# Side-chain substitutions in a minibinder against a YqaJ recombinase domain protein

## The starting design and its interface

The starting design is a 73-residue minibinder that rests its second and third helices against a mostly helical surface of a YqaJ viral recombinase domain-containing protein from Oxalobacteraceae. All structures and binding changes described here are computed predictions, not laboratory measurements.

Target sequence, possibly a single domain of the protein: MMRFHPHCVGLLMTDAQSIDQSLLPADLLPIAAKARKTDAEKELLQPFKEMSLSAGAKTFLKNMAKEFVFSYHKDIETKYMDKGLALEEAAIQFLNNQRFQSYRKNTERRVSDLLTGECDIYVPGVKTIDIKVSWSLDTFPALSEDAHDSLYEWQGRAYMNLWDVPEHEVVHVMLDTPDELIKWEQRELHQVGHIDPALRTTSITYARDAALEKRLENKCRVAQAYLACLVDRILVEHGRAPIAEAA

Starting binder sequence: MSEEERRREIERLLREMEEIVREDTSGFSPEARFLINAYDAILNGGTGRITVRVARALLNSFKRAAEAARRRR

Backbone model:
Amino acid sequence: MMRFHPHCVGLLMTDAQSIDQSLLPADLLPIAAKARKTDAEKELLQPFKEMSLSAGAKTFLKNMAKEFVFSYHKDIETKYMDKGLALEEAAIQFLNNQRFQSYRKNTERRVSDLLTGECDIYVPGVKTIDIKVSWSLDTFPALSEDAHDSLYEWQGRAYMNLWDVPEHEVVHVMLDTPDELIKWEQRELHQVGHIDPALRTTSITYARDAALEKRLENKCRVAQAYLACLVDRILVEHGRAPIAEAA
Amino acid sequence: MSEEERRREIERLLREMEEIVREDTSGFSPEARFLINAYDAILNGGTGRITVRVARALLNSFKRAAEAARRRR
Repeated sequence: MMRFHPHCVGLLMTDAQSIDQSLLPADLLPIAAKARKTDAEKELLQPFKEMSLSAGAKTFLKNMAKEFVFSYHKDIETKYMDKGLALEEAAIQFLNNQRFQSYRKNTERRVSDLLTGECDIYVPGVKTIDIKVSWSLDTFPALSEDAHDSLYEWQGRAYMNLWDVPEHEVVHVMLDTPDELIKWEQRELHQVGHIDPALRTTSITYARDAALEKRLENKCRVAQAYLACLVDRILVEHGRAPIAEAA
Repeated sequence: MSEEERRREIERLLREMEEIVREDTSGFSPEARFLINAYDAILNGGTGRITVRVARALLNSFKRAAEAARRRR
């Protein structure tokens, strides 16, 4: 059974532009085909709209199915990820110094029926923390509202589910970029040691919400079923037996 | 139809769908299994506005999938 990583679930949660026709029961197709619908007819169709996977979600799931069937993983490396990986421990220590805390990198993986992941920092009974090392001063959010991103929010809601905590915090930290990563960019945007450390973190906190987690859970269940369907379709088209799934 | 009558009818339709899946899963296509799981998510996913009309349409889809699976044997 394939599971989703928290950093990817936001891709599943994107809104579909239209109802996926393959989800519609035959009895409802005449209503869906109408050019003008009453409010009651729109409301009747709304659950199918909510469960429809967006084109982007379907592309992501097709790529997952390919990676599974053909046994490969495409590494995507960006300068942002390179800086984040290089400075992960430094960012944790910077945050500890600013908050007078002893946060440590979490190494525990947790698995549910739908999710598998490893959060950055686990504060038992309190929260998970995701640390984002900003690329440059240009990308560093100045206000908590600027730190918001729907992908980060959904990632956090998945972590709150896996770790069973009431909050998730996204902390943006601005640290000097290693010289070899700056390349041709303006160095003044990357050299921040002269800036008051109190100004070099910006965070946003998401409170656990049962309704939003239910939406995440349901979309992940539909996505998992769609992914299993894609795997079986690929196998059958290549003359192989589908993977049998016992209910 | 009263809210209580609506809930009772939806529960009855859910039980029929469960019997279909329990009794005859042999030969279900990947597409049919996808729909069954998607419809289960719709029914259990916190949309308190699932109508009896929608629930019947889902049941009819389950019946069609079971019929198709029997014919493929």

On binder helix 2, F34 lies among target L23, V222, A225, Y226 and C229. Binder Y39 hydrogen-bonds to the backbone of target L23, and binder I42 meets target F48 and M51. From helix 3, V54 and L58 also reach target F48, while N60 and R64 engage target D27 through a hydrogen bond and a salt bridge, respectively.

Each variant derives from the parent sequence, the best design at that point, and is compared with it. Mutations always refer to the binder.

## Helix 2 and the loop that follows it

The complex between the target and the Y39→M + G45→Q + R64→N variant is predicted to be far weaker than that of the parent sequence. Methionine gives up the tyrosine's hydrogen bond and its packing against target L23 and F48, and the short, neutral asparagine loses the salt bridge to target D27. The glutamine's new contact with target M51 apparently cannot compensate.

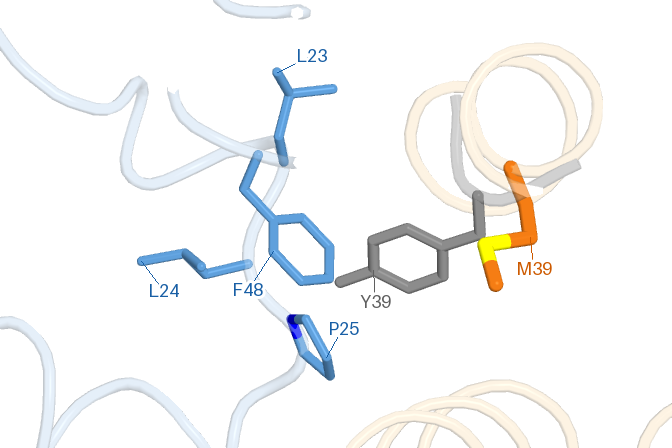
Y39→M beside target L23, P25 and F48, with the old side chain in gray, the new one in orange and target residues in blue. Dashes in these pictures mark polar contacts in a single prediction; the text follows the consensus of the predictions, so the two can differ.

With G45→S + T51→N in place, the binder is predicted to bind better, and both mutations enter the parent sequence. Serine, like the glycine before it, only grazes target K214 and N218, whereas asparagine settles against target L44, which threonine scarcely reached. That closer fit may explain the gain, although neither mutation is tested alone.

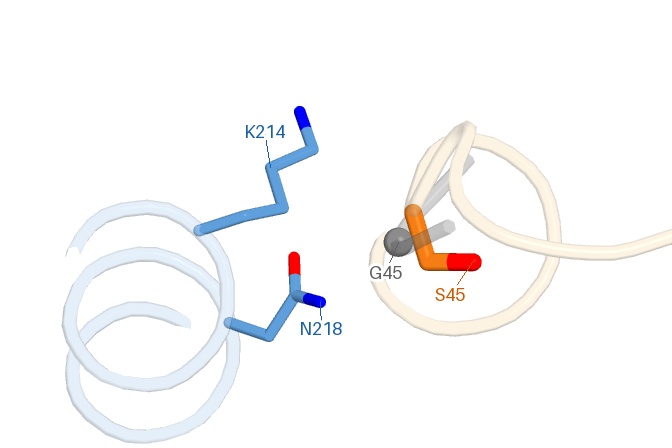
G45→S beside target K214 and N218.

There is reason to expect that I42→F + A69→K makes binding weaker. The phenylalanine keeps target M51 but exchanges F48 for P47, and binder position 69 has no stable contact in either form. Elsewhere, binder N51 parts from target L44 and binder A57 from target D27, so the cost may lie in these wider adjustments.

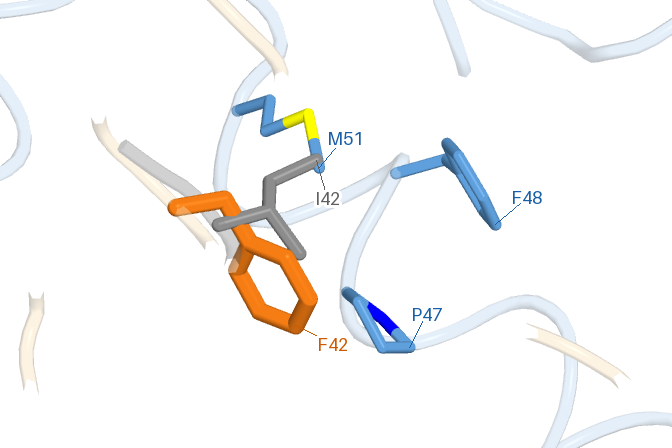
I42→F with target P47, F48 and M51.

The L35→T + I42→L variant forms a tighter modelled complex than the parent sequence and replaces it. Leucine 42 retains target F48 and M51 while adding P47, suggesting that its different branching suits this nonpolar patch. Threonine 35 gives up packing against target L23 and merely brushes S22, and binder N51 and V54 lose target L44. The pair is favored despite these losses.

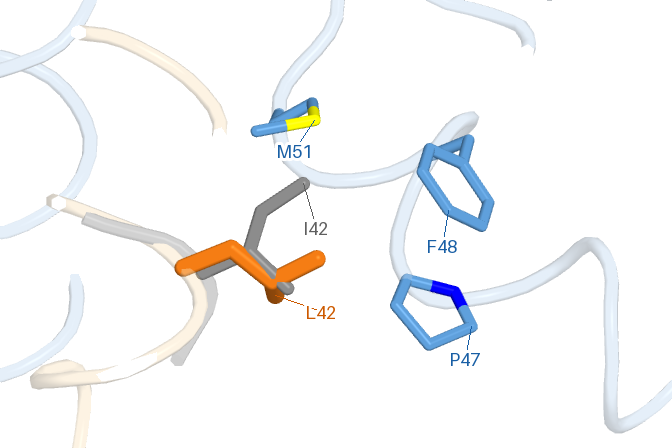
I42→L with target P47, F48 and M51.

## The nonpolar face of helix 2 and its flanks

With G27→H + F34→A in place, predicted binding is far worse. The variant cannot be placed reliably on the target, so its contacts are unknown. Binder G27 hardly reaches target E245, which makes removal of the phenyl ring from between target L23 and the helix bearing Y226 the likelier cause.

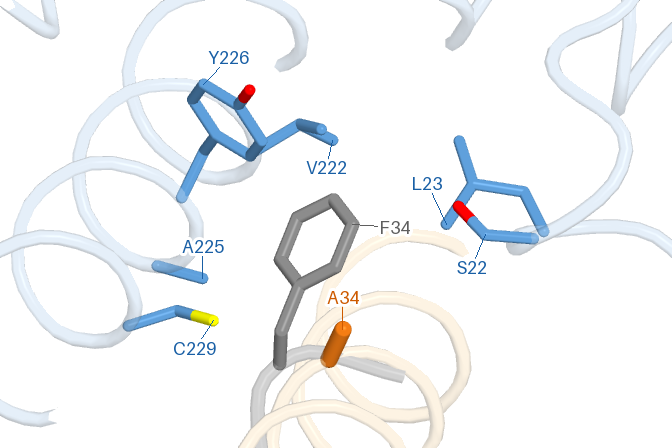
F34→A, superimposed on the parent pose, among target L23, V222, A225, Y226 and C229.

L42→E + R64→L is expected to weaken binding greatly, and no dependable binding mode emerges. Judged from the parent structure, glutamate would bring a charge to nonpolar target P47, F48 and M51, while leucine would abolish the salt bridge to target D27. Either could be damaging.

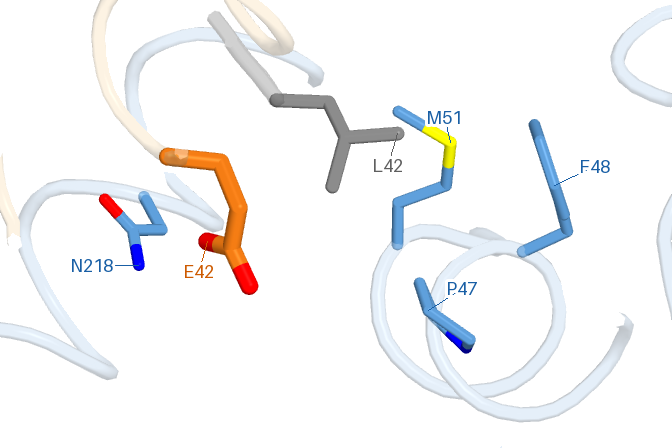
L42→E, superimposed on the parent pose, near target P47, F48 and M51.

The complex with the E31→Y + A38→W variant is computed to be much weaker, and its geometry is uncertain. In the parent sequence, binder E31 forms a salt bridge with target R233, which tyrosine cannot reproduce. Binder A38 lies directly against target V222, where there is probably too little room for an indole ring.

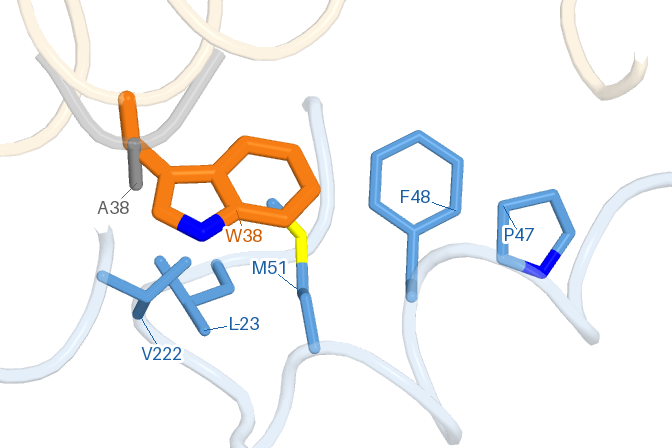
A38→W, superimposed on the parent pose, near target L23, F48, M51 and V222.

Carrying E31→I + L42→A, the binder is predicted to bind far worse and finds no convincing placement. The charge pairing with target R233 is again removed, and alanine is probably too short to cover target P47, F48 and M51 as leucine does. The two effects cannot be separated.

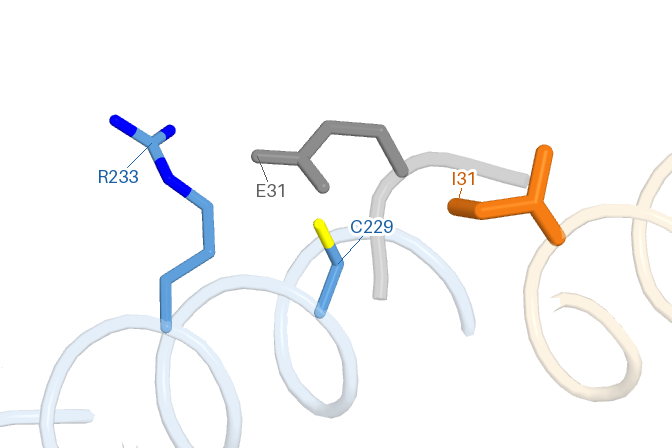
E31→I, superimposed on the parent pose, beside target C229 and R233.

## The loops and the aromatic contacts

There is reason to expect that S26→H + S45→Y makes binding much weaker. In the parent structure, binder S26 only skims target E245, and the backbone of binder S45 hydrogen-bonds to target K214. A bulky ring might displace that loop, but without a trustworthy structure of the variant this remains conjecture.

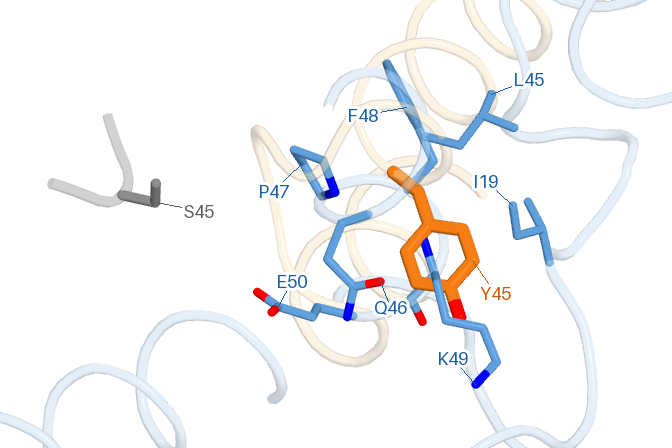
S45→Y, superimposed on the parent pose, near target Q46, P47, F48 and K49.

The G27→S + F34→N variant is modelled as binding far less tightly than the parent sequence. Asparagine hydrogen-bonds to the backbone of target Y226 and still touches C229, but abandons L23, V222 and A225. Binder P30 and E31 also lose target R233, and the serine makes no lasting contact. A small polar group seems a poor exchange for broad hydrophobic burial.

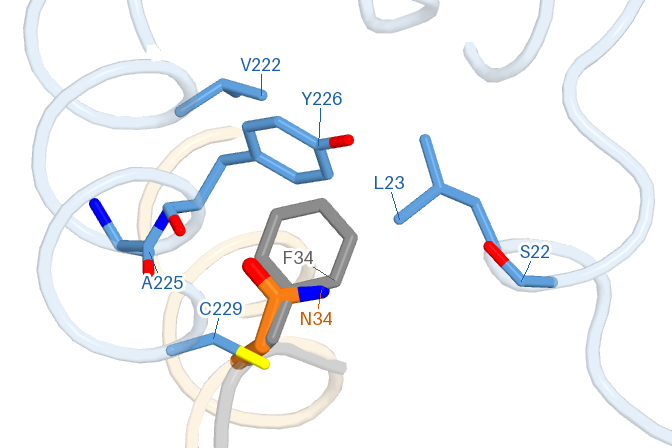
F34→N among target L23, V222, A225, Y226 and C229.

With G27→Y + A57→F in place, computed binding is far worse. The tyrosine finds no stable partner, and the phenylalanine trades target P25 for L44 while keeping D27 and L28. Binder N60 loses its hydrogen bond to target D27, and binder Y39 and L42 lose target P25 and F48, respectively, as though the larger residue at 57 wedges the surfaces apart.

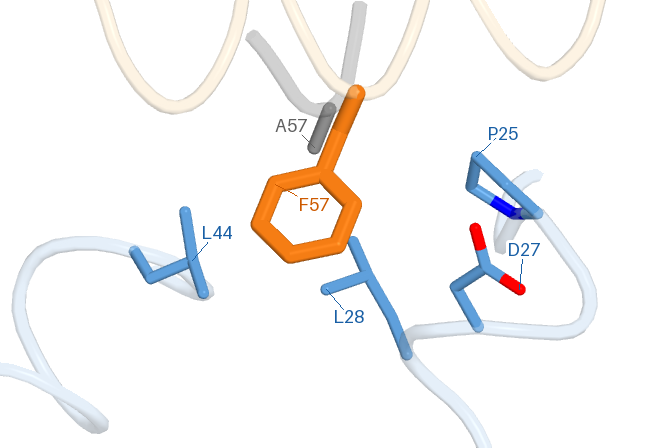
A57→F with target P25, D27, L28 and L44.

F34→Y + Y39→F + R49→G is expected to weaken binding. The added hydroxyl at 34 hydrogen-bonds to target D20, though the ring leaves V222. Phenylalanine 39 gains target M51 but cannot bond to the L23 backbone, and glycine removes the arginine's packing against target P47 and its salt bridge to E50. Any of these losses may contribute.

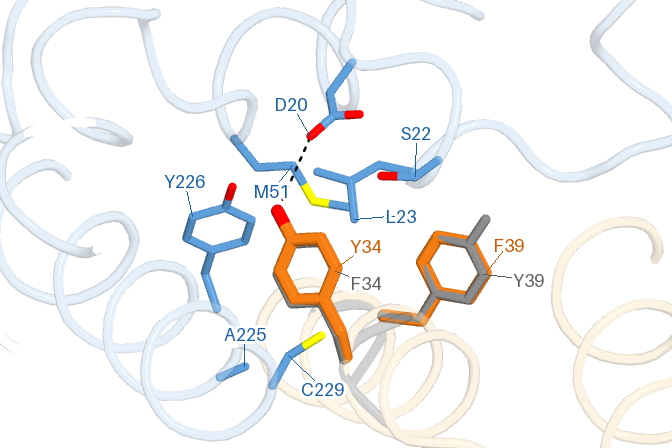
F34→Y + Y39→F with target D20, L23, M51 and Y226.

The complex with the F34→I + A41→E + T47→H variant is predicted to be far weaker, with no well-defined arrangement. Isoleucine is hydrophobic but lacks the reach and flat face that phenylalanine offers target L23 and Y226. Glutamate could in principle pair with target R221, yet might crowd a spot where alanine already fits against it. Binder T47 has only a glancing contact with target N218 to lose.

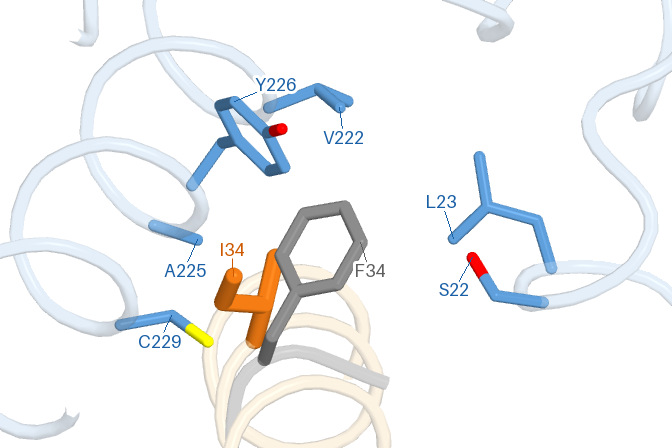
F34→I, superimposed on the parent pose, among target L23, V222, Y226 and C229.

With S26→N + F34→M, the binder is expected to bind much worse, and its position on the target is unresolved. Because binder S26 is peripheral, suspicion falls on methionine, whose flexible chain may not fill the space between target L23, V222 and Y226 as a rigid ring does.

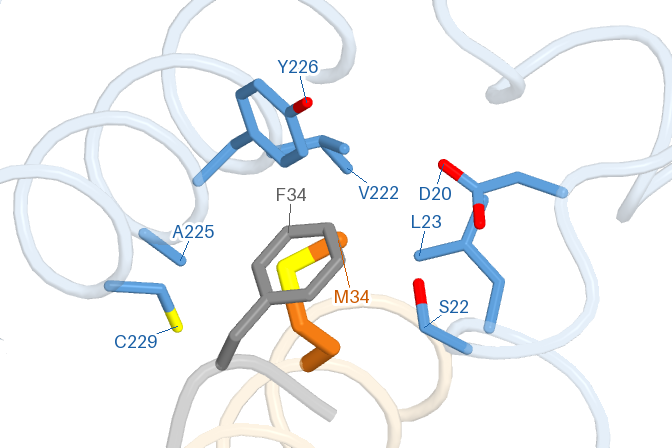
F34→M among target L23, V222, Y226 and C229.

## Helices 2 and 3 around target L23 and F48

There is reason to expect that Y39→F + N44→S makes binding far weaker. The ring keeps target L23, P25 and F48 and adds M51, but the hydrogen bond to the L23 backbone disappears. Serine 44 forfeits only a faint contact with target K214, so the missing hydroxyl is the more plausible cause.

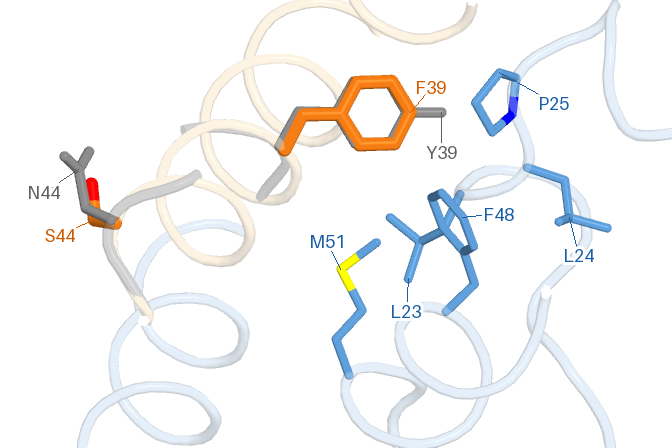
Y39→F + N44→S with target L23, P25, F48 and M51.

The R33→E + F34→P + L58→V variant gives a much weaker predicted complex that cannot be modelled with confidence. Proline removes the aromatic ring and probably distorts helix 2, since it lacks a backbone amide hydrogen. The other mutations reverse a charge next to target A244 and shorten a side chain that rests on target F48.

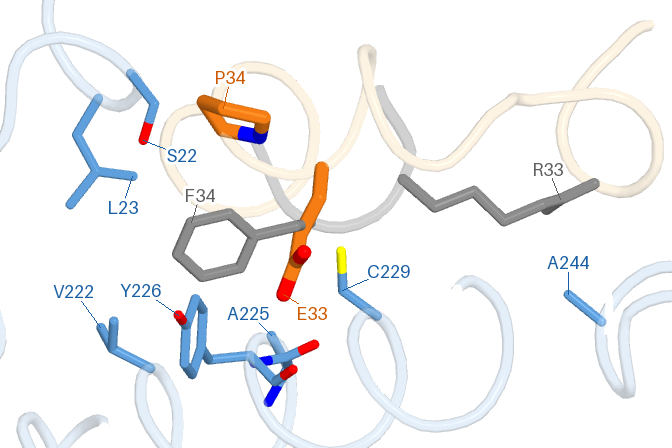
R33→E + F34→P, superimposed on the parent pose, near target L23, Y226, C229 and A244.

With Y39→F + S61→K in place, modelled binding is far worse. Lysine hydrogen-bonds to the backbone of target S22, whereas serine only brushed P25 and A26. However, phenylalanine 39 loses target L23 and P25, touching just F48 and M51. Binder L42 also leaves target F48, and binder A57 and N60 release target D27. The new bond appears insufficient to offset this loosening.

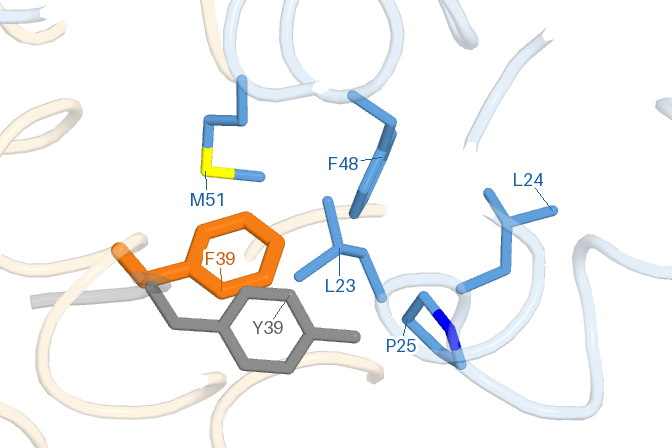
Y39→F with target L23, P25, F48 and M51.

I36→L + L42→F + R53→I is expected to strengthen binding, and all three mutations are retained. Isoleucine 53 meets target L44 as arginine did, but with a wholly nonpolar side chain, and binder N51 and V54 regain that leucine. Binder Y39 adds target M51, binder S45 loses its backbone bond to target K214, and position 36 stays out of contact. Phenylalanine 42 touches target P47 and M51 without F48, just as in the unfavorable I42→F + A69→K variant. The opposite outcomes therefore probably reflect the surrounding sequence, perhaps through fuller packing around target L44.

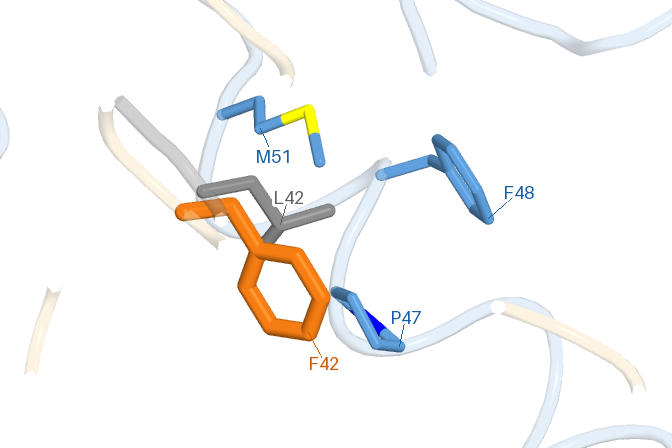
L42→F with target P47, F48 and M51.

## The interface as a whole

The best design carries L35→T + I36→L + I42→F + G45→S + T51→N + R53→I relative to the starting design and is predicted to bind far better. In its confidently modelled interface, binder T35 also hydrogen-bonds to the backbone of target S22.

Final binder sequence: MSEEERRREIERLLREMEEIVREDTSGFSPEARFTLNAYDAFLNSGTGRINVIVARALLNSFKRAAEAARRRR

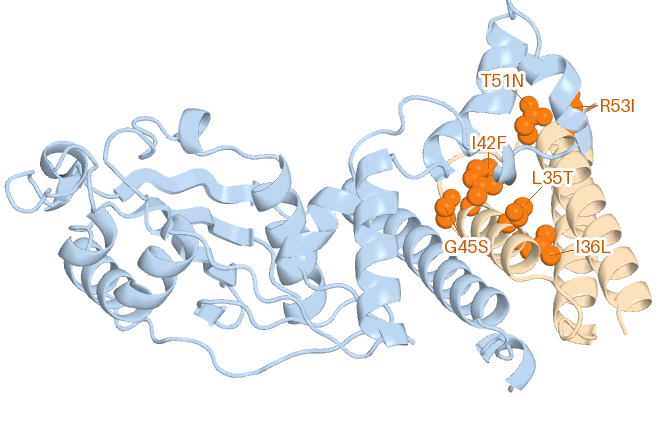
The final complex, with the target in pale blue, the binder in pale orange and side chains that differ from the start as orange spheres.

Because every variant combines mutations, preferences at single positions are inferences. The predictions most consistently favor two aromatic residues on binder helix 2: phenylalanine at 34, bridging target L23 and the V222–C229 surface, and tyrosine at 39, whose hydroxyl reaches the target L23 backbone. At binder position 42 they favor a sizeable hydrophobic residue against target P47 and M51, either leucine or, in a suitable context, phenylalanine.

Around this center, the favored binder covers target L44 and F48 with N51 and nonpolar side chains at 53, 54 and 58. It also keeps its polar partners, E31 for target R233, and N60 and R64 for target D27. The predictions argue against replacing binder F34, removing the hydroxyl at 39, placing an acidic or very small residue at 42, adding bulky rings at 38, 45 or 57, and giving up the flanking salt bridges.